Substitutions in a minibinder against an HxlR-type helix-turn-helix protein

The target is an HTH hxlR-type domain-containing protein from Actinomycetes.

Target sequence: MTDPAARFDPVCPSGIAPIRIGDKWTAMVISLLAQEPMRYSTIRAQIGPVTAKVLTTALRDLERDGFVARTEHPGPPRSVHYALTELGRTLLPAIALAVRWAHDHLGAMLDAQEAYDREHARQGRVDLR

Starting binder: MTEKEKKGHKLFNDFKAKMQVLENQLEEAQKSGAPYEKIRKIKLEMLDIQAAFVNALERILAE

Here is the predicted structure of the unmutated complex.
């Protein structure tokens, strides 16, 4: 887990997007909740290996930003559900666009990364003499 | 559970299973120092699965 002091601040001037659409957990939570409201345990079970702290933080951030609503339902048993708001639903096309762009262009990006790494490995290789 | 909800659950379960297989393959290839082309192919296959997922999700939500 990264140092909290080193975390990206979405309101920082260098951060153009106020949310991390490409964040694995954020995009998956939004996609899950687009289908139906869900309890925390259901979200965690369907997302896969995520820590409780990471998921809770993602949900709180999404709630704070107005993308997710947390609703308590009284009764036996009492339950809490998370649901996508109308504002939150506006993120679905953005996520889809990002995935489609990646699908179309990831090969070129990977080739560029490999070329860069090969060039800088040659330059960074240390002759121990 | 509604038919739409059943379709959604199946979509997510299928996506998760397919991605887990590829994630395991990618991890193993990276640990073994596989050639770049093998790593590249696995990553592109993961994007194929992700694109199919978003397309299918959009179809379900439009119902």
């Amino acid at each position: 887990m990264t140092d909290p002091a080193a975390r990206f601040d979405p309101v920082c001037p260098s951060g153009i997007a106020p949310i991390r659409i490409g964040d694995k957990w954020t995009a998956m939570v939004i996609s899950l909740l687009a289908q139906e409201p869900m309890r925390y345990s259901t979200i965690r079970a369907q997302i896969g290996p995520v820590t409780a702290k990471v998921l809770t933080t993602a949900l709180r951030d999404l709630e704070r930003d107005g993308f997710v609503a947390r609703t308590e339902h009284p009764g036996p048993p009492r339950s809490v559900h998370y649901a996508l708001t109308e504002l939150g639903r506006t993120l679905l096309p953005a996520i889809a666009l990002a995935v489609r762009w990646a699908h179309d262009h990831l090969g070129a990006m990977l080739d560029a990364q490999e070329a860069y790494d090969r060039e800088h490995a040659r330059q960074g290789r240390v002759d121990l003499r | 559970m509604t038919e739409k909800e059943k379709k959604g659950h199946k979509l997510f379960n299928d996506f998760k299973a397919k991605m887990q297989v590829l994630e395991n393959q990618l991890e193993e290839a990276q640990k073994s120092g596989a050639p770049y082309e093998k790593i590249r192919k696995i990553k592109l296959e993961m994007l194929d699965i992700q694109a199919a997922f978003v397309n299918a999700l959009e179809r379900i939500l439009a119902e």

All structures and binding changes here are computed predictions, not measurements.

1. The first design combines p.His9Tyr, p.Arg40Ala and p.Leu44Gly. In the starting binder, His9 on helix 1 hydrogen-bonds to target Glu36, while on helix 2 Arg40 forms a salt bridge with target Asp111 and Leu44 rests against target Leu106. Is this variant predicted to lose affinity? Yes, a great deal, and no reliable binding arrangement emerges. Removing a charge pair and a hydrophobic contact together may be too much, and glycine can also loosen a helix.

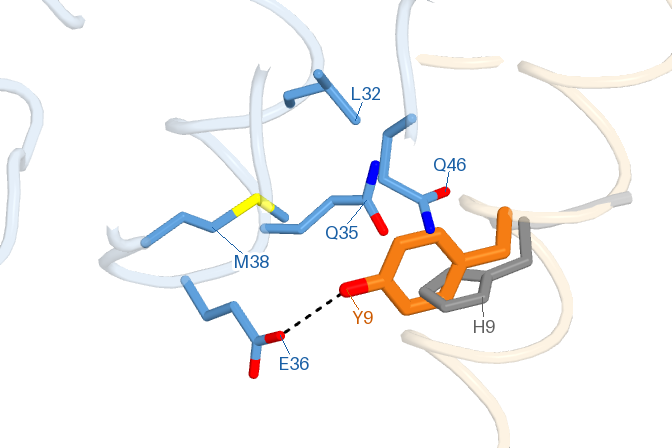
The p.His9Tyr site near target Gln35 and Glu36, with the old side chain gray, the new one orange and target residues blue. Dashes in these pictures mark polar contacts in a single prediction; the text follows the consensus of the predictions, so the two can differ.

2. This design makes p.Tyr36His, p.Leu57Gln and p.Leu61Gly, all on helix 2. Binder Tyr36 lies against target Leu110 and Glu114, hydrogen-bonding to Asp111 and the backbone of Leu110 and Asp111. Binder Leu57 touches target Ser31 and Gln35, and binder Leu61 touches target Ala34. Would the variant be expected to beat the running best, still the starting binder? Probably not; it would fall short. Gln57 finds the target's Ser31 backbone, but His36 only grazes the target and Gly61 loses steady contact, which likely costs more.

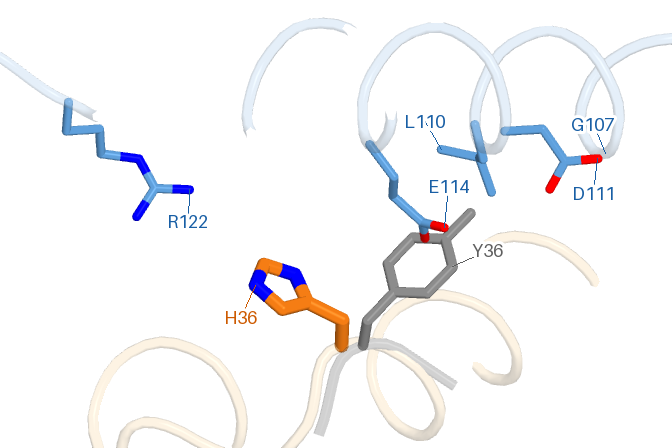
The p.Tyr36His site with target Leu110, Asp111 and Glu114.

3. The same positions now take p.Tyr36Phe, p.Leu57Val and p.Leu61Glu, replacing the hydrogen-bonding tyrosine and the leucines near target Ser31 and Ala34. Which way does the predicted affinity move? Downward. Binder Phe36 still meets target Leu110 and Glu114 but makes no hydrogen bonds, and Val57 hardly reaches the target. A new salt bridge from binder Glu61 to target Arg89 apparently cannot compensate.

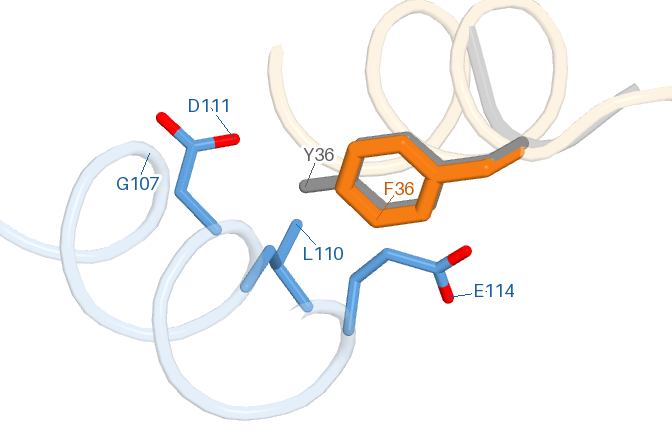
The p.Tyr36Phe site with target Leu110, Asp111 and Glu114.

4. Next come p.Gly8Asn, p.Arg40Tyr and p.Ala51Gly. Gly8 on helix 1 skims target Gln35, Arg40 pairs with target Asp111, and Ala51 on helix 2 sits against target His103. What do they do to the modelled strength of the complex? They weaken it. The binder shifts, with Asn8 meeting target Gln35 and Tyr40 covering target Leu106, Gly107 and Leu110. Losing the salt bridge and the support at position 51 plausibly outweighs these gains.

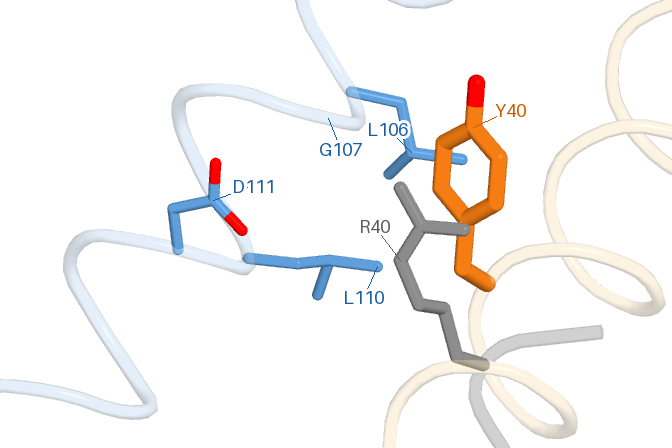
The p.Arg40Tyr site with target Leu106, Gly107, Leu110 and Asp111.

5. This design carries p.Gly8Thr, p.Glu23Arg and p.Asn55Gln. On helix 1, Gly8 and Glu23 only brush target Gln35 and Lys24, respectively; on helix 2, Asn55 hydrogen-bonds to target Arg100. Is the variant predicted to bind worse than the running best? Yes, far worse, with no dependable placement on the target. Arginine near target Lys24 could be repelled, but such light original contacts do not explain so large a drop.

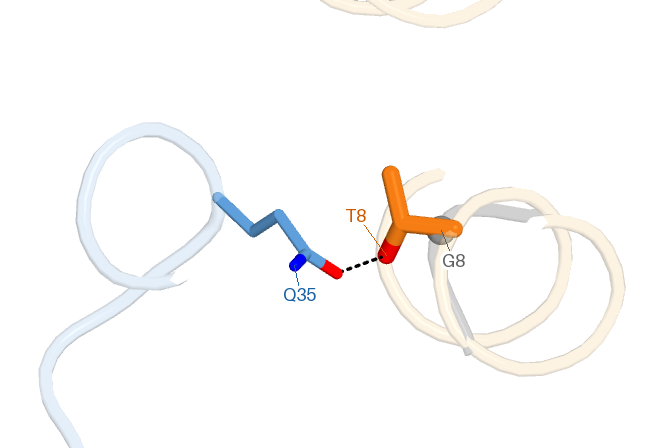
The p.Gly8Thr site beside target Gln35.

6. Helix 2 now receives p.Lys43Gln, p.Leu47Phe and p.Glu58Thr. Binder Lys43 leans on target Leu110, binder Leu47 nestles against target Ala102, His103 and Leu106, and binder Glu58 forms a salt bridge with target Arg100. Does the variant lose predicted affinity? Yes, heavily, and its position on the target becomes uncertain. A rigid ring may crowd the space at 47, and threonine cannot replace the charge at 58; either could contribute.

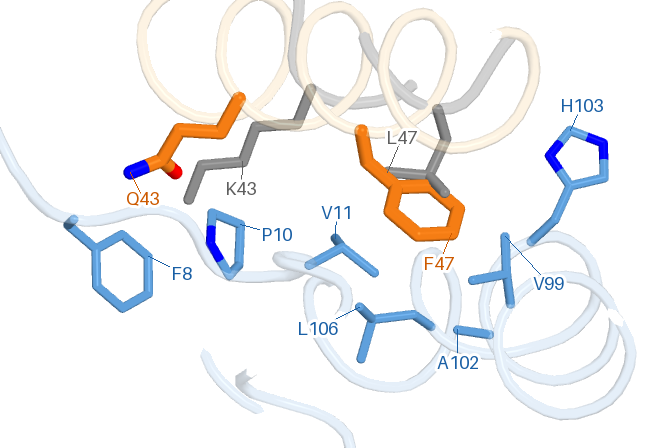
The p.Leu47Phe and p.Lys43Gln sites with target Val99, Ala102, His103 and Leu106.

7. Here p.Leu47Met stands alone, replacing the leucine against target Ala102, His103 and Leu106. If built, would it be expected to beat the running best? Most likely, yes. Methionine keeps those contacts and also reaches target Val99. Its flexible, unbranched side chain probably follows this largely nonpolar surface more closely than leucine does. This design becomes the running best, and Met47 is carried forward.

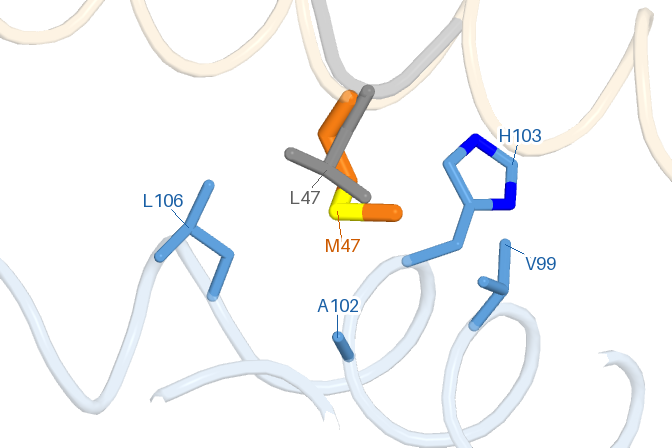
The p.Leu47Met site with target Val99, Ala102, His103 and Leu106.

8. On that background come p.Gly8His, p.Arg40Asn and p.Ala51Lys, changing the residues that skim target Gln35, pair with target Asp111 and touch target His103. In which direction does the computed affinity go? Downward. Binder His8 hydrogen-bonds to the target's Ser31 backbone, and binder Lys51 still meets His103. However, Asn40 touches target Leu110 without a salt bridge, and binder Tyr36 loses its hydrogen bonds to the target backbone. That end of helix 2 seems less securely held.

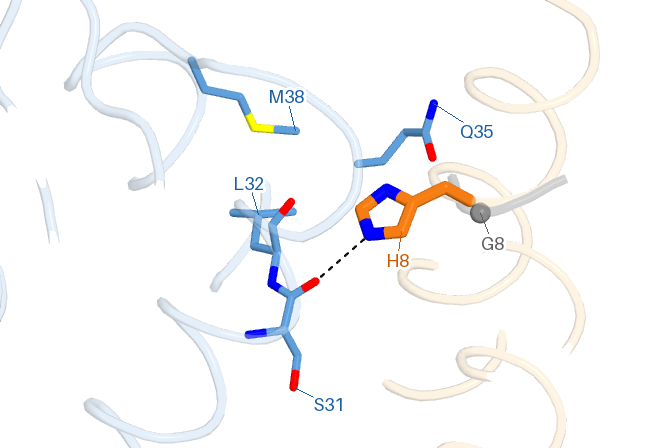
The p.Gly8His site with target Ser31, Leu32 and Gln35.

9. The substitutions p.Gln50Leu, p.Glu58Pro and p.Leu61Thr all fall on helix 2. They replace a glancing contact with target Val99, the salt bridge to target Arg100 and the contact with target Ala34. What happens to the predicted strength of the complex? It falls sharply. Binder Leu50 settles against Val99, but Pro58 has no steady partner and Thr61 scarcely reaches Ala34. Proline lacks a backbone amide hydrogen, so it may distort the helix as well as remove the charge.

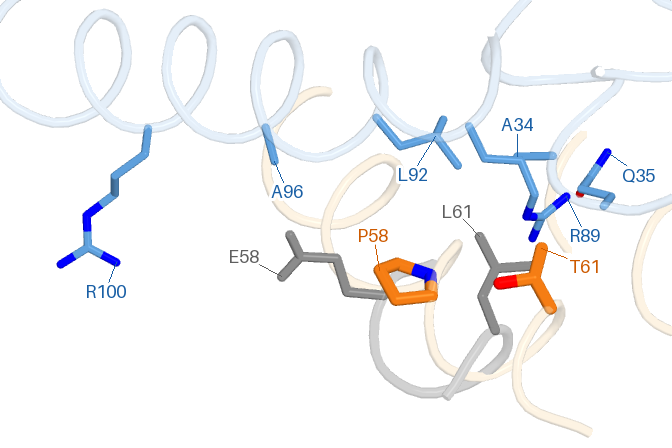
The p.Leu61Thr and p.Glu58Pro sites with target Ala34, Leu92, Ala96 and Arg100.

10. The single substitution p.Phe12Trp enlarges a helix 1 ring that, in the running best, lies against target Met28 and Leu32. Is this variant modelled as the worse binder? No, the two are comparable. Tryptophan keeps both contacts, extends to target Gln46 and Ile47, and hydrogen-bonds to the Gln46 backbone. There seems to be room for it, though the added contacts bring no clear predicted gain. The running best keeps Phe12.

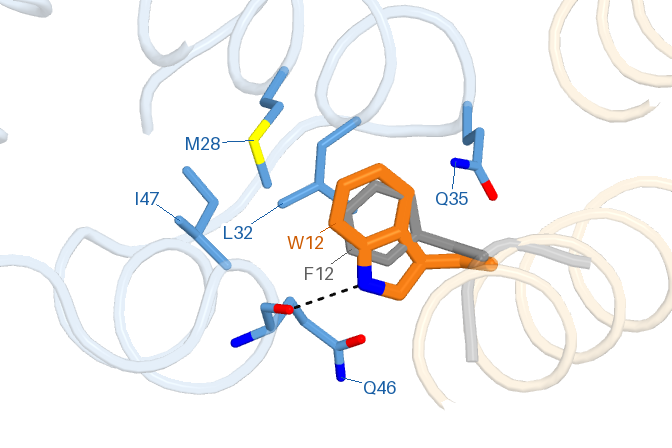
The p.Phe12Trp site with target Met28, Leu32, Gln46 and Ile47.

11. This design combines p.Lys16Gln, p.Arg40Asp and p.Phe53Glu. Lys16 on helix 1 touches target Gln46 and hydrogen-bonds to its backbone, Arg40 pairs with target Asp111, and Phe53 on helix 2 rests on target Ser31. Is a loss of affinity predicted? Yes, a large one, leaving no trustworthy bound structure. Asp40 would put like charges together, and Glu53 would put a charge where a hydrophobic ring was; both are plausible causes.

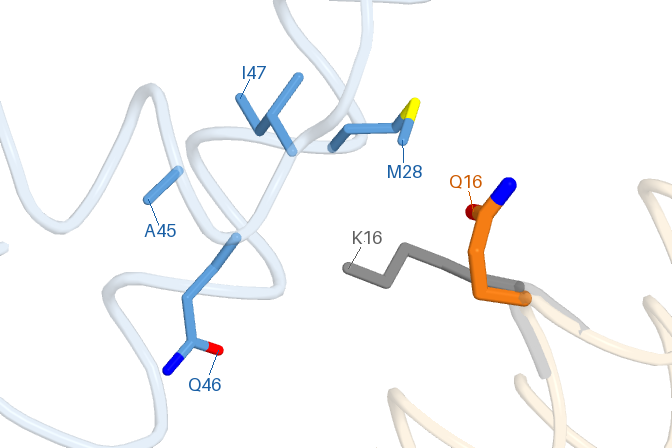
The p.Lys16Gln variant overlaid on the earlier design's pose, with target Met28, Ala45, Gln46 and Ile47.

12. Now consider p.Gly8Ala, p.Leu57Phe and p.Leu61Pro, at binder positions that skim target Gln35, touch target Ser31 and touch target Ala34, respectively. Would this design be expected to outdo the running best? Probably not; it would bind less well. Ala8 meets target Gln35, and Phe57 lies against target Ala34 and Gln35, but Pro61 makes no lasting contact. Proline may fray the end of helix 2.

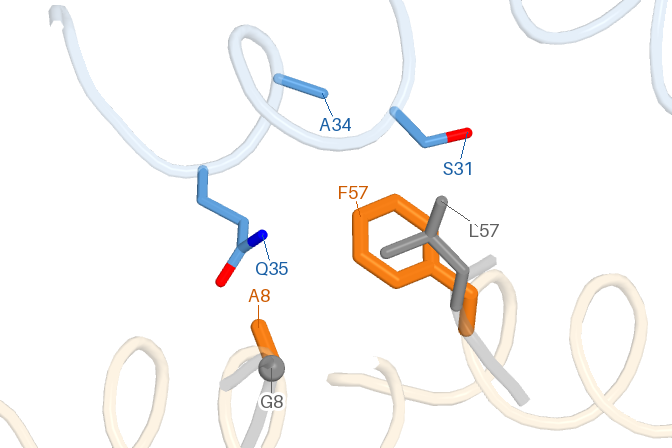
The p.Leu57Phe and p.Gly8Ala sites with target Ser31, Ala34 and Gln35.

13. The substitutions p.Tyr36Asn, p.Met47Phe and p.Leu57Ala span helix 2. Binder Tyr36 holds target Leu110, Asp111 and Glu114, binder Met47 covers target Val99, Ala102, His103 and Leu106, and binder Leu57 meets target Ser31. Where does the predicted affinity go? Steeply downward, and the model finds no convincing complex. Two side chains shrink while the one between them stiffens. Phe47 also featured in design 6, which makes it suspect, though it is never tested alone.

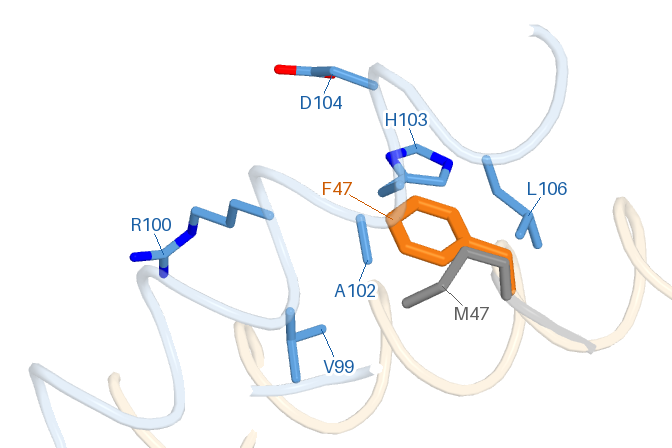
The p.Met47Phe variant overlaid on the earlier design's pose, with target Val99, Ala102, His103 and Leu106.

14. By itself, p.Tyr36Met replaces the ring that lies on target Leu110 and Glu114 and hydrogen-bonds around target Asp111. What does it do to the computed strength of the complex? It weakens it. Methionine only brushes Glu114, and new contacts from binder Arg40 and Leu44 to target Leu110 do not make up the difference. Together with the histidine, phenylalanine and asparagine designs, this suggests the site needs both tyrosine's ring and its hydroxyl.

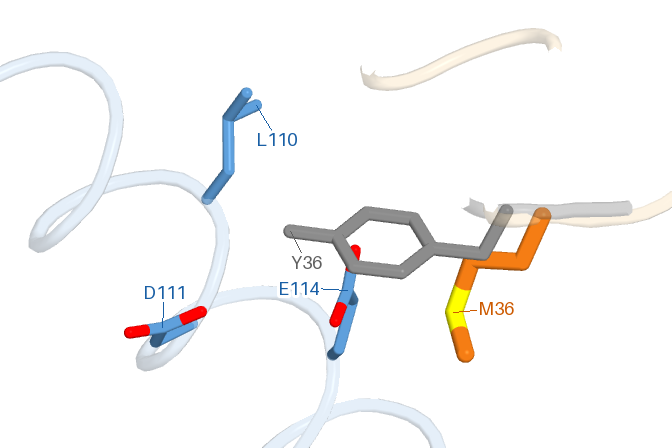
The p.Tyr36Met site with target Leu110, Asp111 and Glu114.

15. This design makes p.Lys16Thr, p.Ala51Met and p.Asn55Tyr. The original residues hydrogen-bond to the target's Gln46 backbone, touch target His103 and hydrogen-bond to target Arg100, respectively. Is it predicted to be a poorer binder than the running best? Yes, poorer. Met51 spreads over target Val99, Arg100 and His103, and Tyr55 keeps a hydrogen bond to Arg100. Yet Thr16 loses its hydrogen bond and binder Glu58 loses its salt bridge, perhaps because the bulkier residues crowd the arginine.

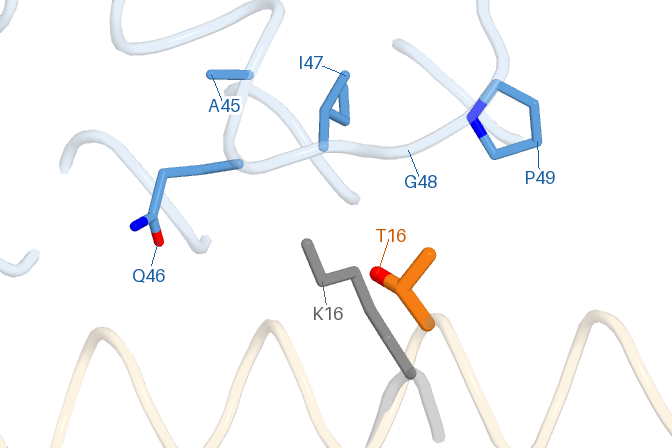
The p.Lys16Thr site with target Gln46, Ile47, Gly48 and Pro49.

16. The lone substitution p.Glu58Tyr changes the binder's salt-bridge partner for target Arg100. Does the variant lose affinity in the model? Yes, affinity is lost. Tyrosine lies against target Leu92 and Ala96 instead, and binder Phe53 comes away from target Ser31. The new nonpolar contact appears to be worth less than the charge pair, consistent with the threonine and proline designs.

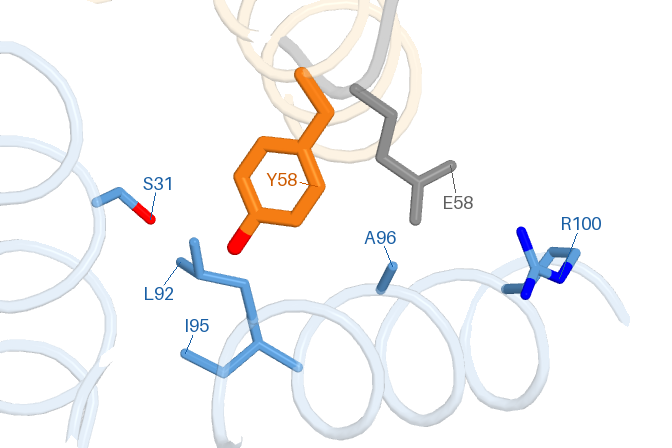
The p.Glu58Tyr site with target Leu92, Ala96 and Arg100.

17. Next are p.Glu5Gln, p.Gln50Lys and p.Ala51Leu. Glu5 on helix 1 sits against the similarly charged target Glu36, Gln50 grazes target Val99, and Ala51 touches target His103. Would this variant be expected to beat the running best? Most likely, yes. Gln5 hydrogen-bonds to target Glu36, Leu51 covers target Val99, Arg100 and His103, and Lys50 stays peripheral. Relieved repulsion and fuller packing could each help, although Met51 made similar contacts in a losing design. All three substitutions pass into the new running best.

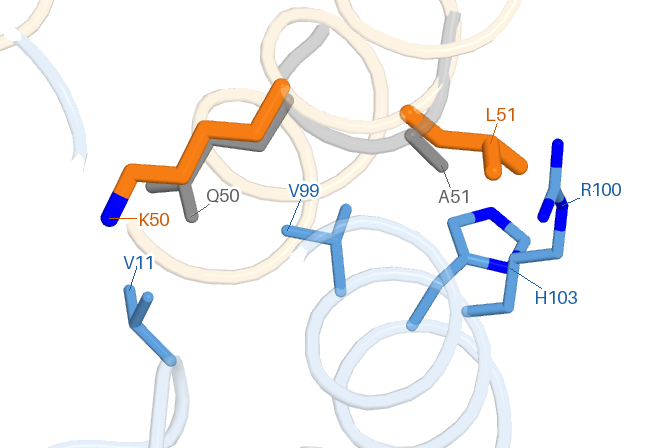
The p.Ala51Leu and p.Gln50Lys sites with target Val99, Arg100 and His103.

18. This design adds p.Phe12Trp, p.Ala52Asp and p.Leu57Gln. Binder Phe12 now contacts target Met28, Ser31, Leu32 and Gln35, Ala52 on helix 2 has no steady target partner, and Leu57 touches target Ser31. Which way does the modelled affinity move? Upward. Trp12 reaches target Ile47 and hydrogen-bonds to target Gln46, Gln57 hydrogen-bonds to the target's Ser31 backbone, and Asp52 stays clear of the target. The new bonds may help, but Trp12 alone was neutral and Gln57 appeared in a losing design, so the gain may depend on the combination. All three substitutions join the running best.

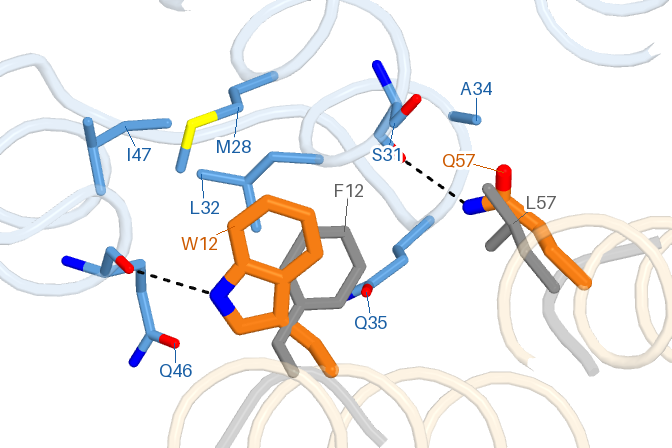
The p.Phe12Trp and p.Leu57Gln sites with target Met28, Ser31, Leu32, Gln46 and Ile47.

19. Helix 2 takes p.Leu44Val, p.Glu58Ile and p.Leu61Phe, replacing residues that touch target Leu106, pair with target Arg100 and touch target Ala34. What do they do to the predicted strength of the complex? They weaken it. Ile58 meets target Leu92, Pro93 and Ala96, and Phe61 meets target Ala34 and Gln35. But the salt bridge is gone, Val44 hardly reaches Leu106, and binder Trp12 loses its hydrogen bond to the target's Gln46 backbone. Added hydrophobic contact again seems a poor trade.

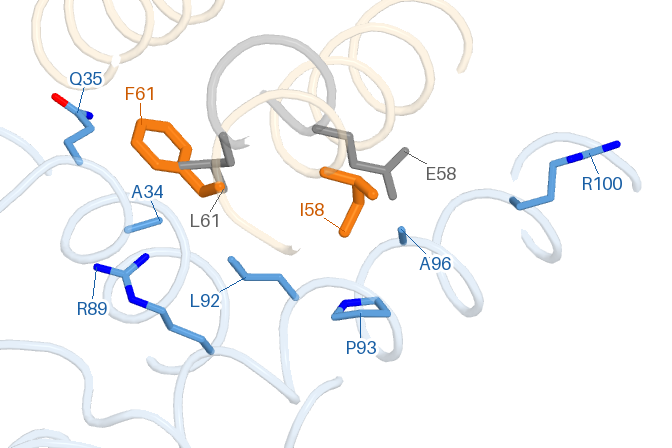
The p.Leu61Phe and p.Glu58Ile sites with target Ala34, Gln35, Leu92, Ala96 and Arg100.

Design 18 is the best overall, with a confidently modelled interface and far better predicted binding than the starting binder. It carries p.Glu5Gln, p.Phe12Trp, p.Leu47Met, p.Gln50Lys, p.Ala51Leu, p.Ala52Asp and p.Leu57Gln.

Final binder: MTEKQKKGHKLWNDFKAKMQVLENQLEEAQKSGAPYEKIRKIKLEMMDIKLDFVNAQERILAE

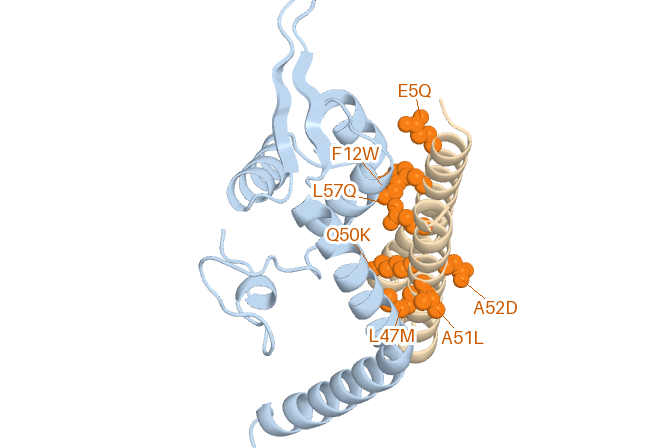
The whole final complex, with the target pale blue, the binder pale orange and side chains that differ from the start as orange spheres.

The predictions favor a binder whose helix 2 lays nonpolar side chains along the target between polar anchors. The clearest evidence, from single substitutions, supports flexible methionine at binder position 47 against target Val99, Ala102, His103 and Leu106, tyrosine at 36 by target Leu110 and Asp111, and glutamate at 58 opposite target Arg100. Combined substitutions also point to arginine at 40 for target Asp111 and leucines at 44, 51 and 61 for target Leu106, His103 and Ala34.

The favored design also places neutral hydrogen-bonding residues at binder positions 5 and 9 beside target Glu36, a large aromatic ring at 12 against target Met28 and Leu32, and lysine at 16 and glutamine at 57 where they can reach the target backbone. The predictions disfavor trading salt bridges for hydrophobic contact or shrinking the anchoring side chains. More tentatively, since these changes only came in groups, they argue against like charges facing each other, phenylalanine at 47, and new glycines or prolines in helix 2.